Client: The target is a T9SS type A sorting domain-containing protein from a candidate division WOR-3 bacterium, possibly just one domain of it: MGSDIGIEQTPEPTMAGALRLVIYPNPFGNHLEIKFQIPEQGVASSQKSVVSLKIYDATGRLVRCLALDAKRLAPVVWDGTDDSGRKLPAGIYFIRVESDEFKETEKVILLR

The starting binder is a nanobody: QVQLQESGGGLVQAGGSLRLSCAASGQTSSIDDMGWFRQAPGKEREFVALIDWSKGSTYYADSVQGRFTISRDNAETTVYLQMNSLKPEDTAVYYCAAIVDDEDSPPGFYIYWGQGTQVTVSS

Where do they meet?

Consultant: On a face of target strands carrying Y56, I92, F94, R96, T105, K107 and I109, bordered by loop residues such as P27, A58, R61 and R112. The binder's CDR3 lies against Y56, F94 and A58, its CDR2 against P27, I92 and I109, and its CDR1 against K107, with framework residues joining in. Numbering is sequential along each chain, without an antibody scheme. All structures and effects here are predicted, and none is measured.

Client: What does P106→Q do? This CDR3 proline only grazes the target's R96.

Consultant: It is predicted to be harmless. The glutamine hydrogen-bonds to the target's Y56, but an exposed bond may do little more than replace one to water. The starting design remains the current lead.

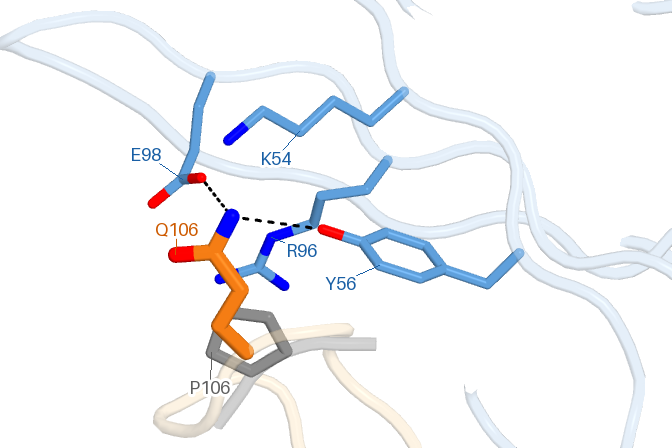
P106→Q near target Y56 and R96, with the old side chain gray, the new one orange and target residues blue. Here and below, any dashes link polar atoms that lie close in one sampled model; the discussion ignores those that don't recur across predictions.

Client: What about D101→I with E103→D in CDR3? D101 has no stable contact, and E103 brushes the target's R96 and K103.

Consultant: The pair is predicted to be very helpful and becomes the current lead. I101 packs on target F94 and T105. D103 lies against target E104, hydrogen-bonds to the backbone of T105, and bonds through its own backbone to R96. Covering an aromatic patch and anchoring the loop could both contribute, and their shares cannot be separated.

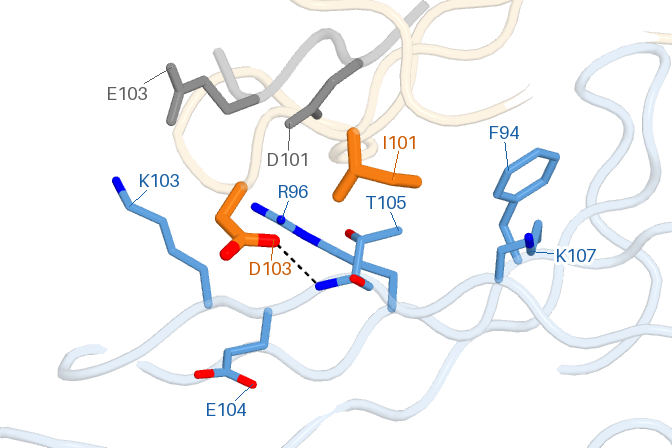
D101→I and E103→D with target F94, R96, E104 and T105.

Client: And D33→E with Y59→L? D33 in CDR1 forms a salt bridge with target K107, while Y59 in CDR2 rests on target P27 and I109.

Consultant: This mutant is predicted to be very harmful, and no reliable pose emerges. A longer acid might misplace the charge, or leucine might cover too little surface.

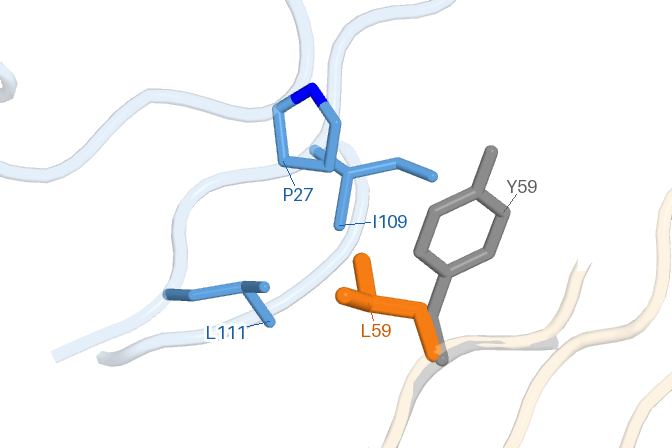
Y59→L laid onto the earlier design's pose, beside target P27, I109 and L111.

Client: How do P106→I and I111→F fare in CDR3? P106 skims target R96, and I111 sits on target A58 and F94.

Consultant: Together they are predicted to be harmful. I106 finds no lasting contact, F111 keeps the same partners, and the binder's F109 leaves target T105. Lost proline rigidity or added bulk could be responsible.

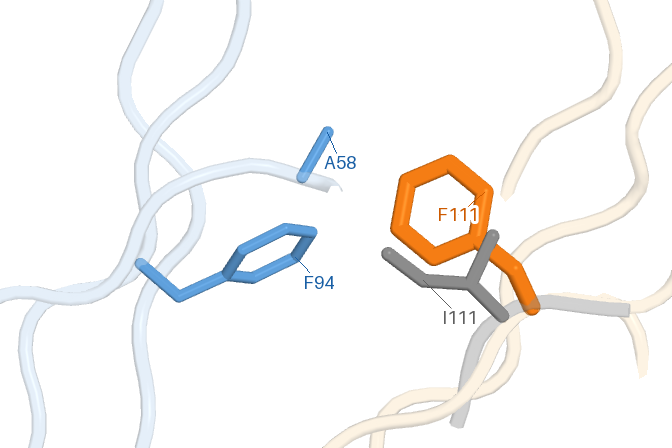
I111→F against target A58 and F94.

Client: Suppose we take D52→W and D104→W. In the current lead, CDR2's D52 pairs with target K107, and CDR3's D104 just reaches target K103.

Consultant: The combination is predicted to be harmful. W52 packs on target N26, K107 and I109, and W104 on K103. The extra packing may not repay the lost salt bridge and negative charge beside these lysines, though neither replacement is isolated.

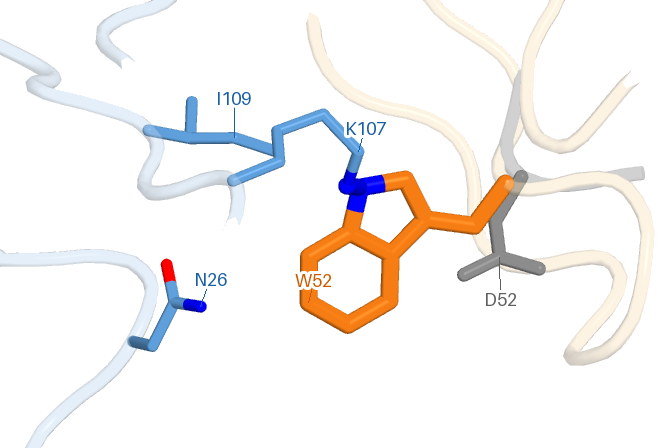
D52→W with target N26, K107 and I109.

Client: What of G108→N with F109→W in CDR3? The glycine lightly touches target R96 and T105, and F109 covers target Y56, G60, F94 and T105.

Consultant: They are predicted to be strongly harmful. N108 hydrogen-bonds to R96, and W109 keeps the old partners except G60. However, the binder's I101 loses T105, and its D103 loses the backbone bond to R96, suggesting that the added bulk disturbs the loop.

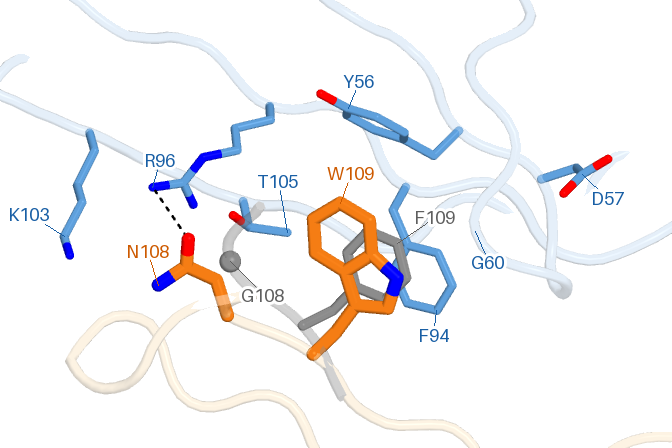
G108→N and F109→W among target Y56, F94, R96 and T105.

Client: What does I111→F do alone, where isoleucine meets target A58 and F94?

Consultant: By itself it is predicted to be harmful. The ring gains no new partner and may be too large for the space. It could therefore account for the earlier result with P106→I.

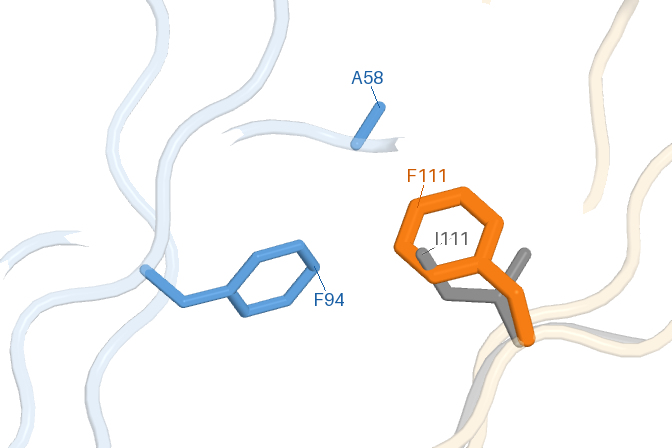
I111→F beside target A58 and F94.

Client: And I111→V, at that same contact with A58 and F94?

Consultant: Valine is predicted to be helpful, and this mutant becomes the current lead. It keeps both partners, and the binder's framework W113 now reaches A58, although the binder's P107 loses its backbone bond to target T105. A smaller side chain probably lets this region settle closer, which also fits the phenylalanine result.

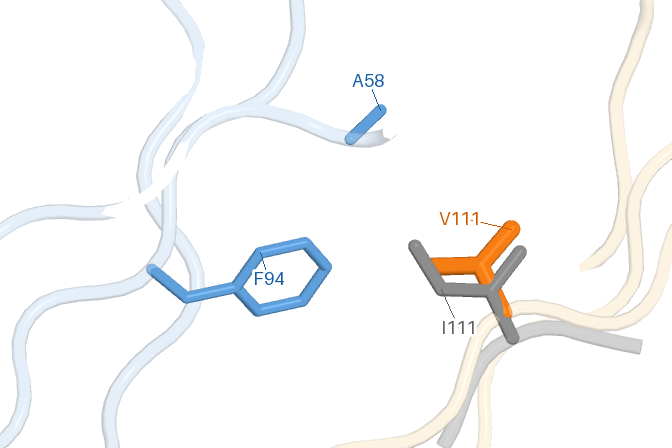
I111→V beside target A58 and F94.

Client: Does S105→A matter? This CDR3 serine has no consistent target contact.

Consultant: The replacement is predicted to be harmless, and the current lead stays. Alanine grazes target R96. The binder's F109 gives up target Y56, F94 and T105 while its neighbor Y110 takes over the latter two, so one ring may compensate for the other.

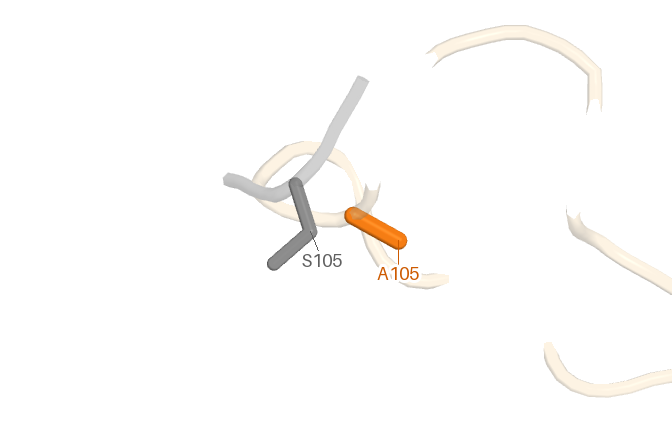
S105→A, with no target residue close enough to be drawn.

Client: What happens with Y59→W, where the tyrosine lies on target P27 and I109?

Consultant: Tryptophan is predicted to be harmless but no improvement, so tyrosine stays. It covers the same residues, as another flat aromatic might be expected to. Elsewhere, the binder's P107 regains its bond to target T105, and its D62 loses target R112.

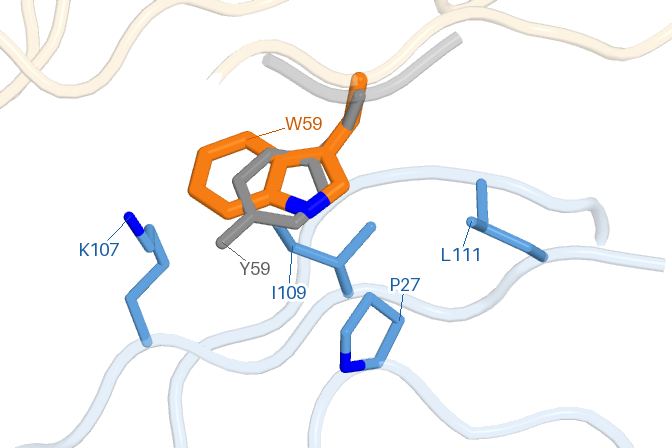
Y59→W with target P27, K107, I109 and L111.

Client: How about L50→S in CDR2? The leucine contacts target I92, K107 and I109.

Consultant: This too is predicted to be harmless, and is not carried forward. Serine only brushes I92 and I109. The contacts don't explain why losing that packing costs so little.

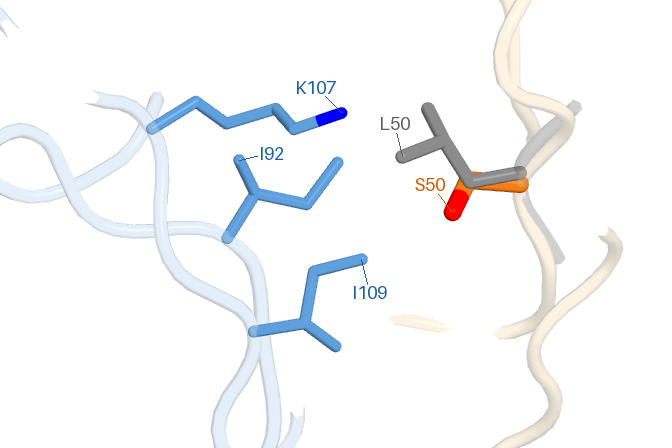
L50→S near target I92, K107 and I109.

Client: And Y59→E, again replacing the ring on target P27 and I109?

Consultant: Glutamate is predicted to be severely harmful. It keeps P27 but loses I109, and the pose shifts. The binder's framework F47 moves off target G91 and I92, and its F37 leaves A58, while binder D52 and D103 gain salt bridges to K107 and R96. A charge seems a poor substitute for a ring on this nonpolar patch.

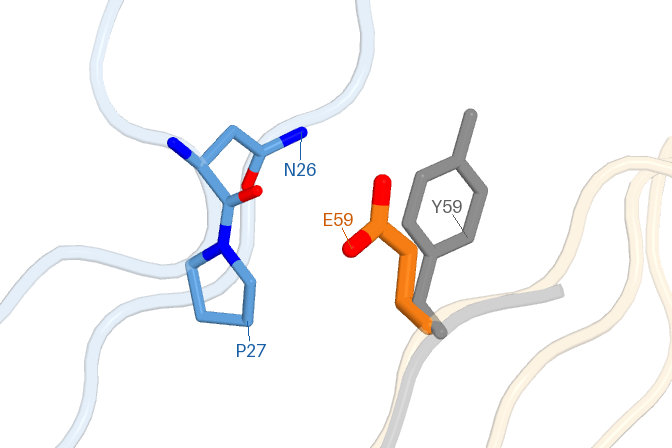
Y59→E near target N26 and P27, with the old binder laid onto the new pose.

Client: What follows from D33→N with V111→K? D33 pairs with target K107, and V111 touches target A58 and F94.

Consultant: The two are predicted to be very harmful, leaving the binding arrangement uncertain. Asparagine cannot form the salt bridge, and lysine brings length and charge to a hydrophobic spot. Either could be the cause.

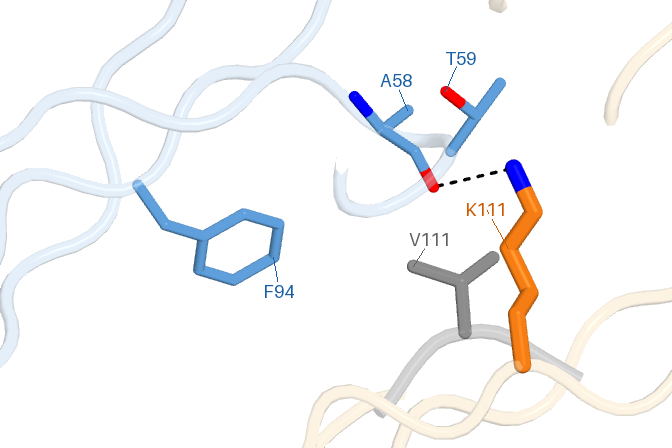
V111→K near target A58, T59 and F94.

Client: What about I101→F, where isoleucine packs on target F94 and T105?

Consultant: It is predicted to be harmful. The ring reaches target Y56 and R96 as well, but in a different pose. Presumably it cannot fit without moving the binder, so touching more residues brings no benefit.

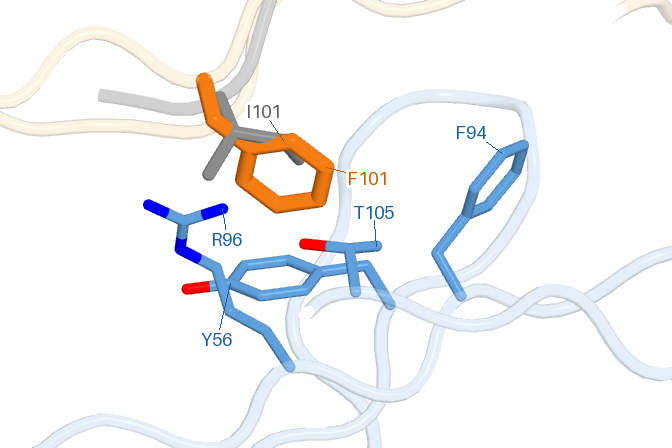
I101→F with target Y56, F94, R96 and T105, the old binder laid onto the new pose.

Client: And G108→N on its own, at the glycine that skims target R96 and T105?

Consultant: Asparagine here is predicted to be harmful. It packs on R96 and hydrogen-bonds to it, but the binder's D103 loses its bonds to R96 and the T105 backbone, and its I101 loses T105. This resembles the mutant with F109→W, suggesting that glycine's small size or flexibility lets the loop seat properly.

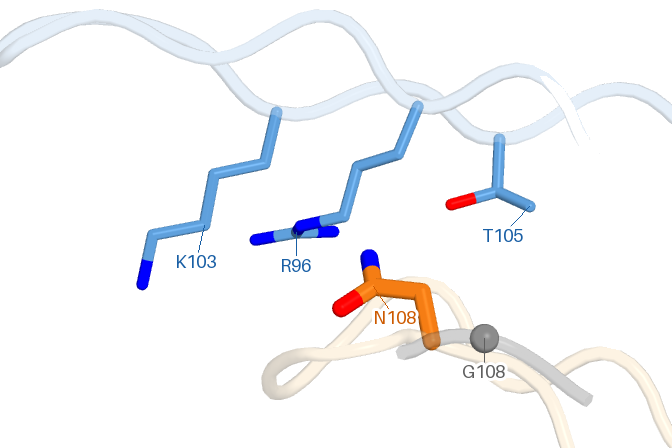
G108→N near target R96, K103 and T105.

Client: How does D33→Y with Y59→I turn out? These replace the salt bridge to target K107 and the ring on target P27 and I109.

Consultant: That pairing is predicted to be highly harmful, with no dependable pose to inspect. Losing either interaction might explain it. Every mutant altering D33 fares very poorly, but each carries another replacement too.

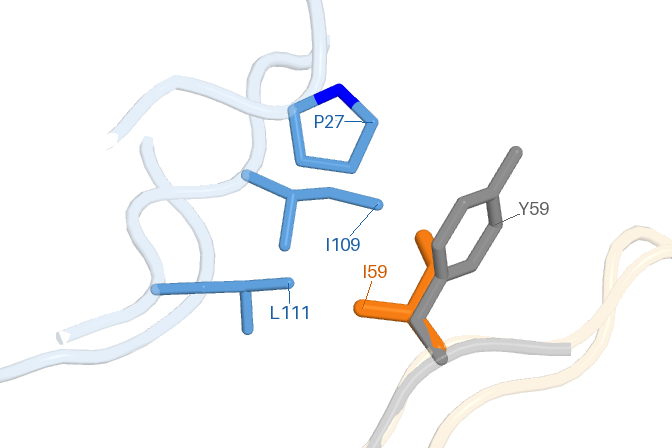
Y59→I laid onto the earlier design's pose, beside target P27, I109 and L111.

Client: What about L50→F with Y59→V? L50 touches target I92, K107 and I109, and Y59 touches target P27 and I109.

Consultant: Jointly they are predicted to be harmful. F50 retains only I92, and V59 only I109. Valine is probably too short to span the patch, though the bulkier F50 may share the blame.

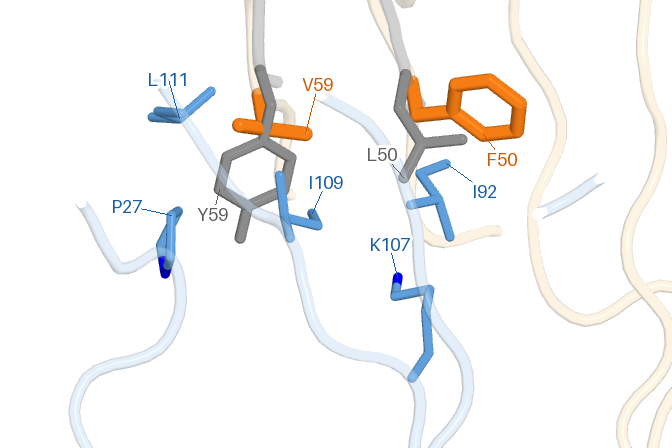
L50→F and Y59→V with target P27, I92, K107 and I109.

Client: And I101→L, at the contact with target F94 and T105?

Consultant: Leucine is predicted to be harmless, with no gain to carry forward. It keeps F94 and loses T105, while the binder's P107 recovers its backbone bond to T105. A similarly sized aliphatic side chain apparently fits where phenylalanine does not.

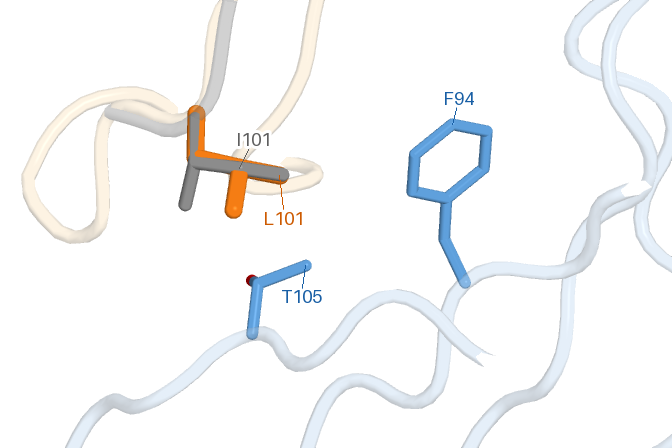
I101→L beside target F94 and T105.

Client: Which design comes out best overall?

Consultant: The one carrying D101→I, E103→D and I111→V. It is predicted to be far better than the start, with a confidently modelled interface: QVQLQESGGGLVQAGGSLRLSCAASGQTSSIDDMGWFRQAPGKEREFVALIDWSKGSTYYADSVQGRFTISRDNAETTVYLQMNSLKPEDTAVYYCAAIVIDDDSPPGFYVYWGQGTQVTVSS

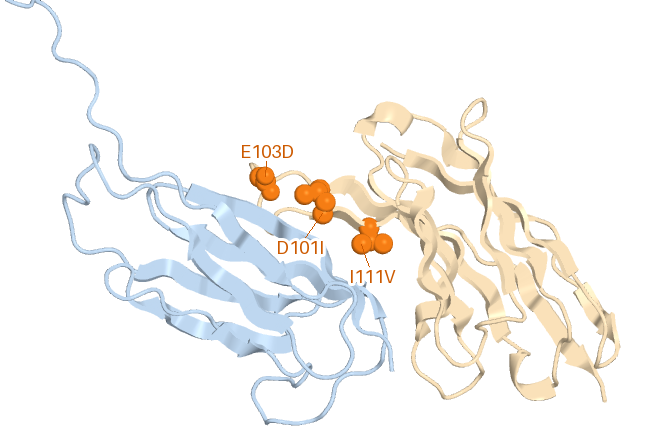
The whole final complex, with the target pale blue, the binder pale orange and side chains that differ from the start as orange spheres.

Client: So what does this target want from a binder?

Consultant: The predictions favor closely fitted hydrophobic cover for the target's Y56, F94 and A58. In the binder, that means isoleucine or leucine at 101, valine at 111 and an aromatic ring at 109, with glycine at 108 and D103 bonding to target R96 and T105. They also favor tyrosine or tryptophan at binder position 59, over target P27 and I109.

Framework F37 and F47 cover target I92, and E44 pairs with target R61, although these positions are never varied. Keeping the binder's D33 opposite target K107 looks prudent, but its role is not isolated. Binder positions 50, 105 and 106 tolerate serine, alanine and glutamine, respectively.

The predictions argue against phenylalanine at 101 or 111, glutamate at 59 and asparagine at 108, and more generally against new contacts that displace the ones holding CDR3 in place.